Substitutions in a minibinder against a Trichomonas vaginalis Apple domain-containing protein

The starting design is a 64-residue minibinder that lays a strand alongside a strand of its target, an Apple domain-containing protein from Trichomonas vaginalis.

Target sequence: MVSDLHHLFSAPKTLNGARSNYKFDEFPYSECIKFCKDNECQTTAPSNPDQYSCLHKSKKKWMPVKKDRGQVVRAIFYFFTVYGEKYCKLSDLGDLSTLKSWNQNYPPSDFEILRNNIVNQTQGNINPYIDDYSLVNQAF

Starting design: QSHEIVVIIIQFPGWVVVAPVERGTEEGRRKVRSIFANLASKVAPSDLKELEEYEEEVLEFVDQ

Structure prediction before any mutation:
Amino acid sequence: MVSDLHHLFSAPKTLNGARSNYKFDEFPYSECIKFCKDNECQTTAPSNPDQYSCLHKSKKKWMPVKKDRGQVVRAIFYFFTVYGEKYCKLSDLGDLSTLKSWNQNYPPSDFEILRNNIVNQTQGNINPYIDDYSLVNQAF
Amino acid sequence: QSHEIVVIIIQFPGWVVVAPVERGTEEGRRKVRSIFANLASKVAPSDLKELEEYEEEVLEFVDQ
């Protein structure tokens, strides 16, 4: 595991930890030990868990809330299109089949498409997987 | 003197950035500031304070 090659800042400081290298994964809510929404976390399972991101009981896996899954994976696929595996392996961030399934099951919304010009890094590039999410299966 | 490269994943509501950043250097700090300046120009005004707090968290990590 490449412990210092990536960092996730999507959760409150206590969950995100400055040096955490959580893999993205999908797992049953019964395996979650912490549920997070709106920068607040709780250890009790909520009645509406689909509105939460969660930390796996192993403390090594992160499952974003459903509405974020597509955006996350399209950003990851774009990163690997630009840089290859120069800085980290895709398998270190998550299982490829799981990441591809999130792209397919959570296609870009109109908001995501409109925001595409902004999501591109400081280099100003447009993410092609937001404009045409079917490209992921051709590239990966 | 290690110029460690970390891949940061910045997830803010509606926005995701994945970028390599050099830790412990002014170049890495400038890159983080540039990413957040770009985000600040695009988010709703009501989100700017939260975004500034998030930027401070990321800069603190990069400086370590």

Binder V7 and I9, on the first strand, make backbone hydrogen bonds to target L5, H7 and F9. On the second strand, binder V16, V18 and P20 lie along the target helix carrying A75 and F79, while the binder's second helix covers target F9. All structures and changes in binding described here are computed, and none is confirmed by measurement. Each mutant alters the binder and is compared with the reference, the best design so far.

I8S is predicted to be very harmful. Binder I8, on the first strand, rests against target F9, but with serine the model finds no reliable binding pose. A small polar side chain probably covers that aromatic ring poorly, and may also support the strand less well.

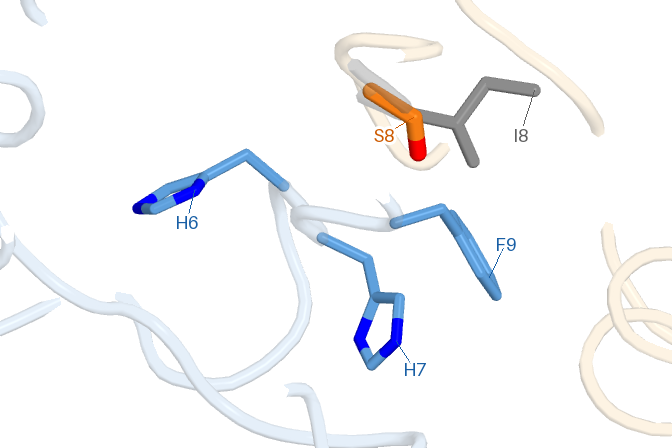
I8S on the earlier pose near target H6, H7 and F9, with the old side chain gray, the new one orange and target residues blue. Here and below, any dashes link polar atoms that lie close in one sampled model; a bond that most other predictions lack is treated as absent in the text.

With Y54L, the modelled interaction gets stronger. The tyrosine, on the second helix, touches target F9 and hydrogen-bonds to the backbone of F9 and S10. Leucine gives up that bonding but packs against both residues, and binder E50 gains contact with target A11. A snug nonpolar fit seems to matter more here than the hydroxyl. This mutant becomes the reference.

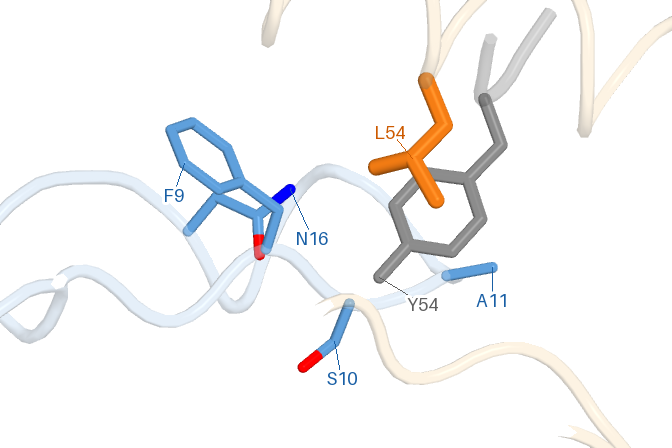
Y54L with target F9, S10, A11 and N16.

I9S makes the design far less likely to bind, by the model. Binder I9 pairs its backbone with target H7 and F9 and sets its side chain against target L8, F24 and L93. The mutant has no dependable pose. Serine can make the same backbone bonds, so the likely loss is the filling of that hydrophobic pocket.

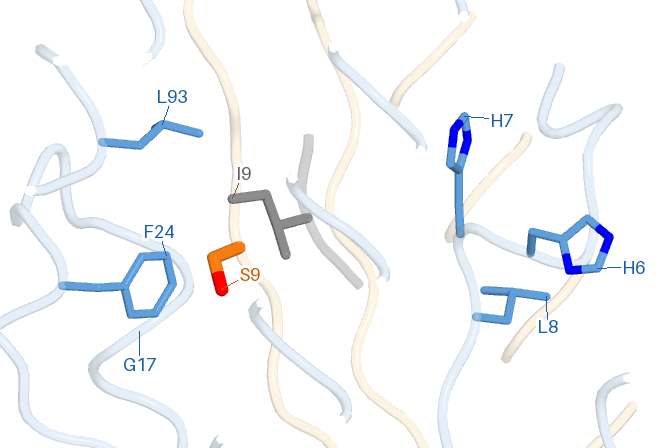
I9S with target residues including L8, F24 and L93.

For V7Y, G14S and K42R together, the predicted effect is strongly negative. Binder V7 joins the strand pairing and nestles among target H6, F79, Y87 and C88. The loop backbone at binder G14 hydrogen-bonds to target Q71 and R115, and K42, on the first helix, grazes target V119. No convincing pose remains. Tyrosine may crowd the valine's site, or serine may strain the loop, but the causes cannot be separated.

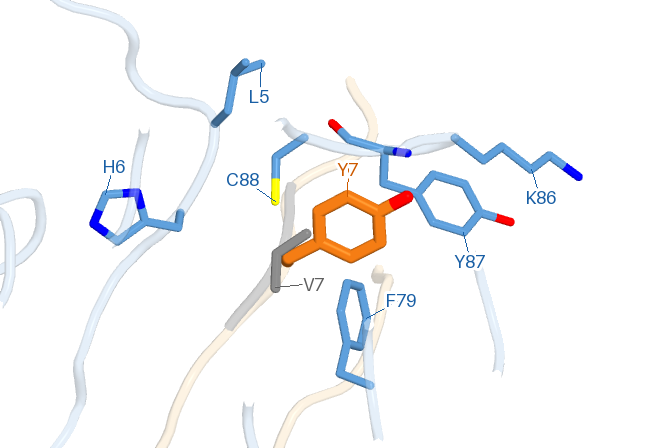
V7Y on the earlier pose, near target H6, F79, Y87 and C88.

The mutant with I10V, V16P and E57D is inferior by the score. Binder position 10 only brushes target F9 with either residue. Proline at 16 keeps target Q71 and A75 but loses V72. On the second helix, aspartate at 57 loses target F9, keeps a hydrogen bond to target N16 and forms a salt bridge with target K13. Proline's poor fit in strands may outweigh that new charge pair, though no substitution is isolated.

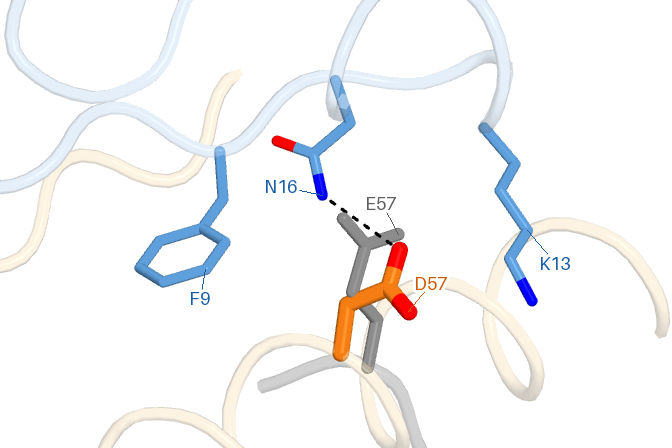
E57D with target F9, K13 and N16.

W15Y is predicted to be helpful. On the second strand, the tryptophan lies against target R115 and V119, whereas tyrosine keeps only R115. Either ring can offer a flat face to arginine, and the contacts do not explain the gain. The reference now carries Y54L and W15Y.

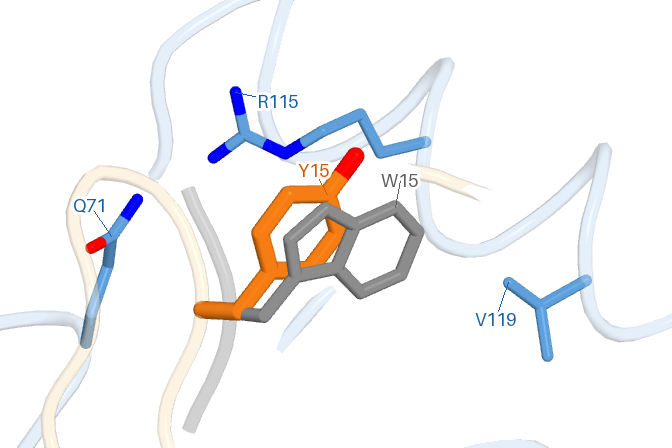
W15Y with target Q71, R115 and V119.

I5S is predicted to be harmless, though no improvement. At the start of the first strand, serine touches target Y87 as isoleucine does. Binder V6 picks up target H6, while binder L54 loses target S10. This position seems not to need a hydrophobic side chain. The reference stays.

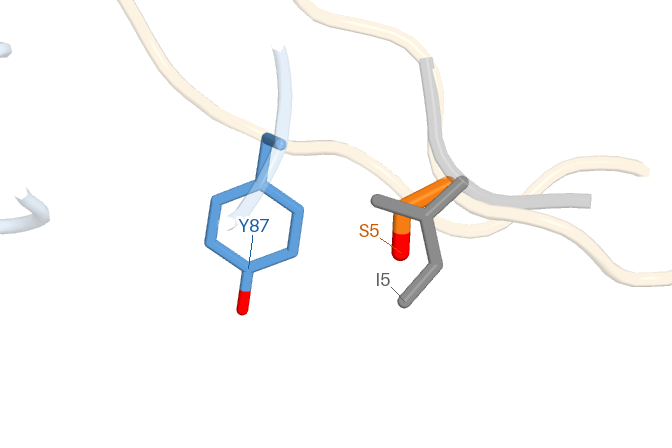
I5S with target Y87.

With K42L, the modelled interaction is essentially unchanged. The lysine skims target V119, and leucine skims I118, V119 and T122, while binder N38 gains contact with target Q123. Leucine suits this partly nonpolar helix surface, but perhaps touches too lightly to matter. It is not kept.

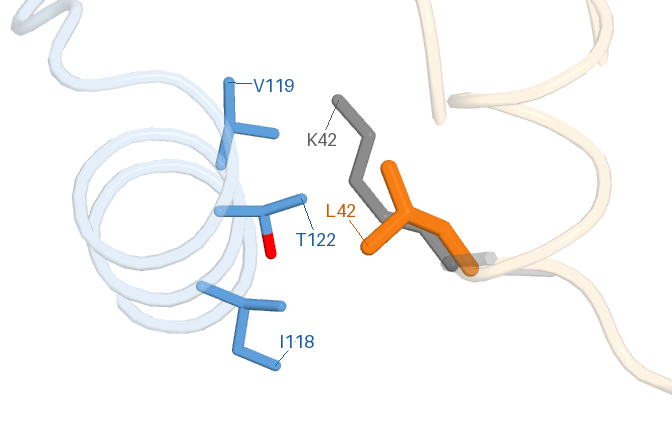
K42L with target I118, V119 and T122.

Combining V16L, R23E and V58Y is predicted to be very harmful. Binder V16 fits against target Q71, V72 and A75, V58 on the second helix meets target F9, and R23 sits in a loop with no lasting target contact. The model cannot place the mutant with confidence. Both valines gain bulk, so crowding is plausible, but neither can be singled out.

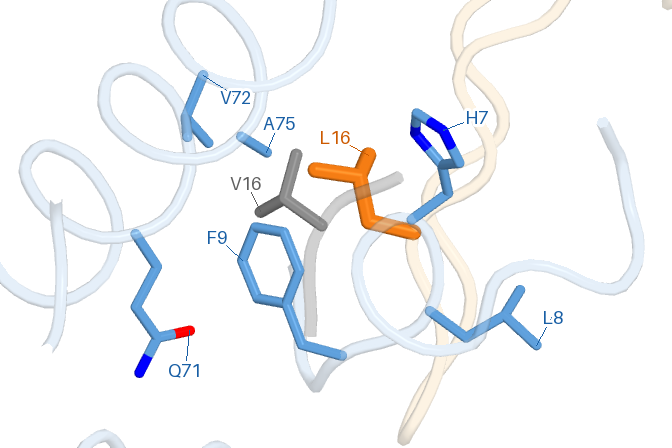
V16L with target residues including Q71, V72 and A75.

For I8L, S41E and K42L together, the predicted effect is positive. Leucine at binder position 8 keeps the hydrophobic contact with target F9. On the first helix, E41 lightly reaches target Q123, where serine had no steady partner, and L42 settles against target V119. Binder N38 gains packing and a backbone hydrogen bond with target Q123, and binder P13 meets target A11, while binder E57 loses its bond to target N16. The first helix may be better seated. Since K42L alone is neutral, the gain seems to need at least one of the other substitutions. All three enter the reference.

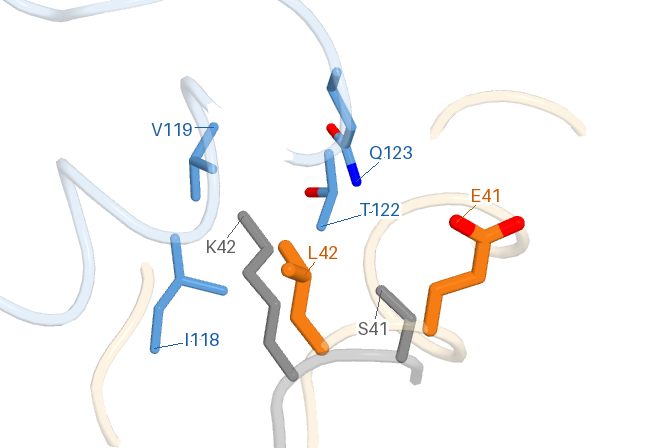
K42L and S41E with target I118, V119, T122 and Q123.

E57Q leaves the design about as likely to bind, by the model. The glutamate has only glancing contact with target F9 and K13, and glutamine packs against K13. A negative charge beside that lysine appears dispensable. The reference is unchanged.

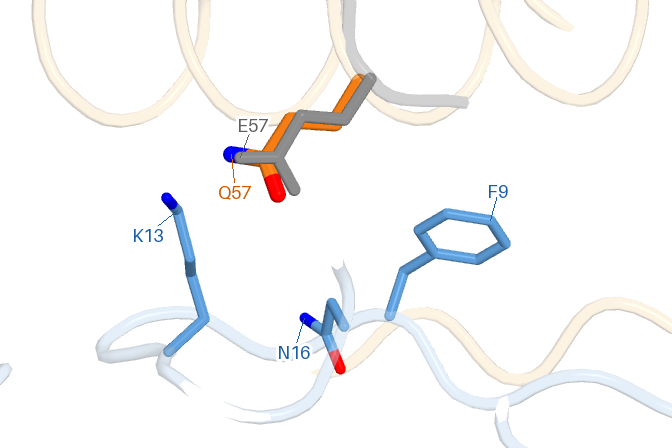
E57Q with target F9, K13 and N16.

The mutant with I9D, P13I and F61S is far inferior by the score. Binder I9 fills the pocket of target L8, F24 and L93, the loop residue P13 touches target A11, and F61 on the second helix covers target H7, F9 and R19. No credible pose results. Burying aspartate in that pocket should be costly, in keeping with I9S, although the other substitutions may contribute.

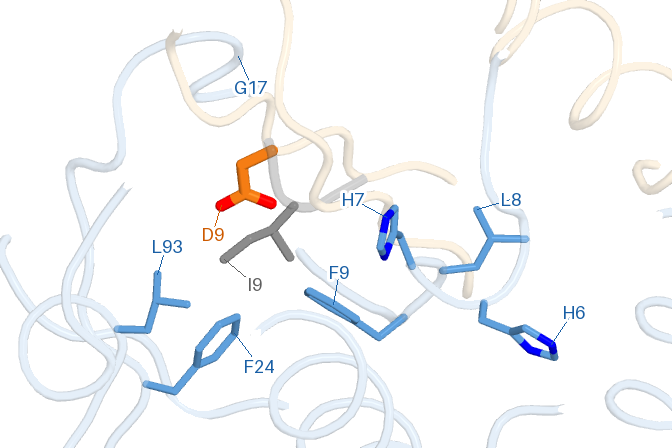
I9D with target residues including L8, F24 and L93.

For I5F, the predicted effect is neutral. Phenylalanine meets target Y87 just as isoleucine does. Binder V6 gains target H6 and binder E57 regains its bond to target N16, while binder P13 loses target A11. Taken with I5S, this suggests that side-chain size matters little here. The substitution is not kept.

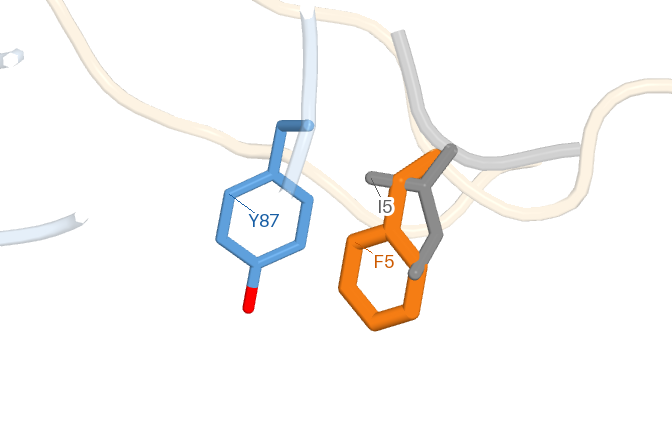
I5F with target Y87.

V16W is predicted to be highly harmful. Valine sits compactly against target Q71, V72 and A75, and with tryptophan the model settles on no reliable pose. There is probably too little room between the binder's strand and the target helix, which also fits the earlier mutant containing V16L.

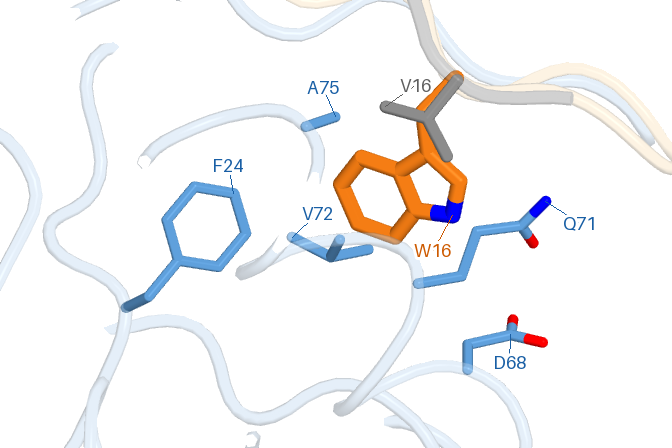
V16W on the earlier pose, near target D68, Q71, V72 and A75.

With P13I, the modelled interaction gets much weaker. Proline rests on target A11, whereas isoleucine only grazes target L8, and the binder shifts. Binder N38 loses its backbone bond to target Q123, and binder L42 leaves target V119. Proline may shape the turn between the strands and so help position the whole binder.

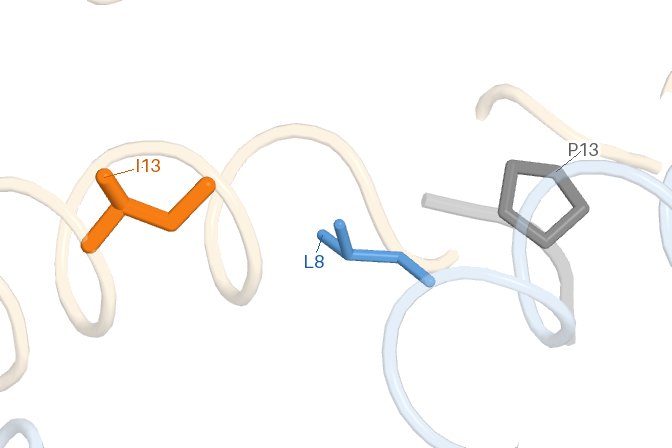
P13I near target L8, with the old binder laid onto the new pose.

V18P has a strongly negative predicted effect. Binder V18, on the second strand, packs against target A75, I76 and F79, and the mutant lacks a trustworthy pose. Proline has no backbone NH and distorts strands, so it probably disturbs both the binder's sheet and this hydrophobic contact.

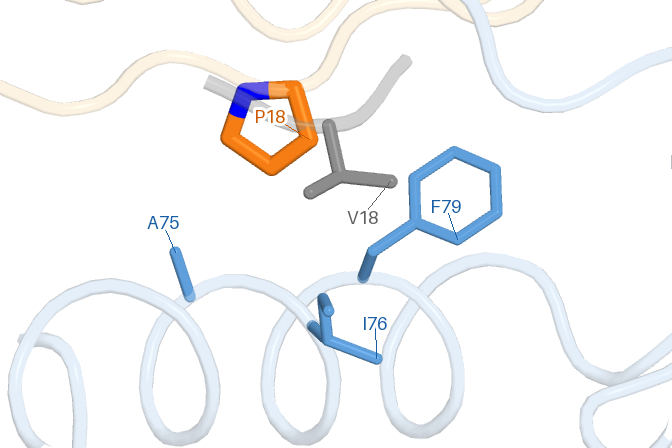
V18P with target A75, I76 and F79.

L8H, P13T and N38G together make binding far less likely, by the model. Binder position 8 trades packing on target F9 for a faint touch on R19, position 13 trades target A11 for a faint touch on R115, and glycine at 38 lets go of target Q123. The binder moves, and its V7 loses contact with target H6 and backbone pairing with target L5 and H7. This echoes I8S and P13I, but the blame cannot be divided.

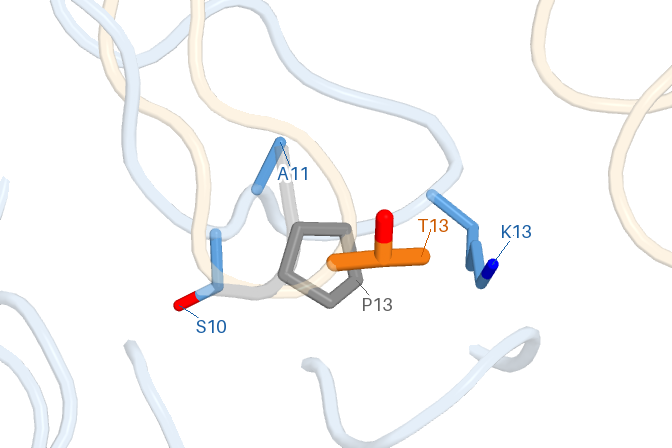
P13T with target S10, A11 and K13.

The best design overall carries I8L, W15Y, S41E, K42L and Y54L. It is far superior to the start by the score, and its interface is predicted with confidence.

Final design: QSHEIVVLIIQFPGYVVVAPVERGTEEGRRKVRSIFANLAELVAPSDLKELEELEEEVLEFVDQ

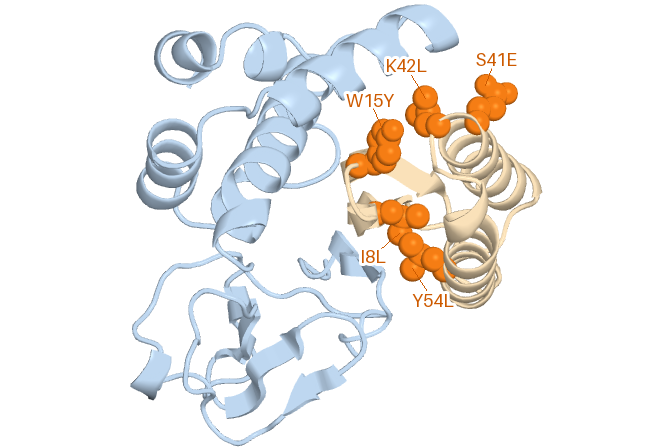
The final complex, with the target pale blue, the binder pale orange and the side chains that differ from the start as orange spheres.

The predictions favor a binder that pairs its first strand with the target's strand through V7 and I9, with I9 filling the pocket of target L8, F24 and L93. They favor nonpolar cover for target F9, with leucine at binder position 54 and leucine or isoleucine at 8; binder V58 and F61 share that patch but are never changed alone. Against the target helix, compact valines are preferred at binder positions 16 and 18. Proline is favored at 13, and tyrosine over tryptophan at 15, beside target R115.

Binder E41 and L42 are favored only as part of a combination with L8, while position 5 tolerates small or large side chains and 57 needs no charge. The predictions argue against small polar residues at binder positions 8 and 9, bulk at 16, proline within the second strand, and replacing the proline in the turn.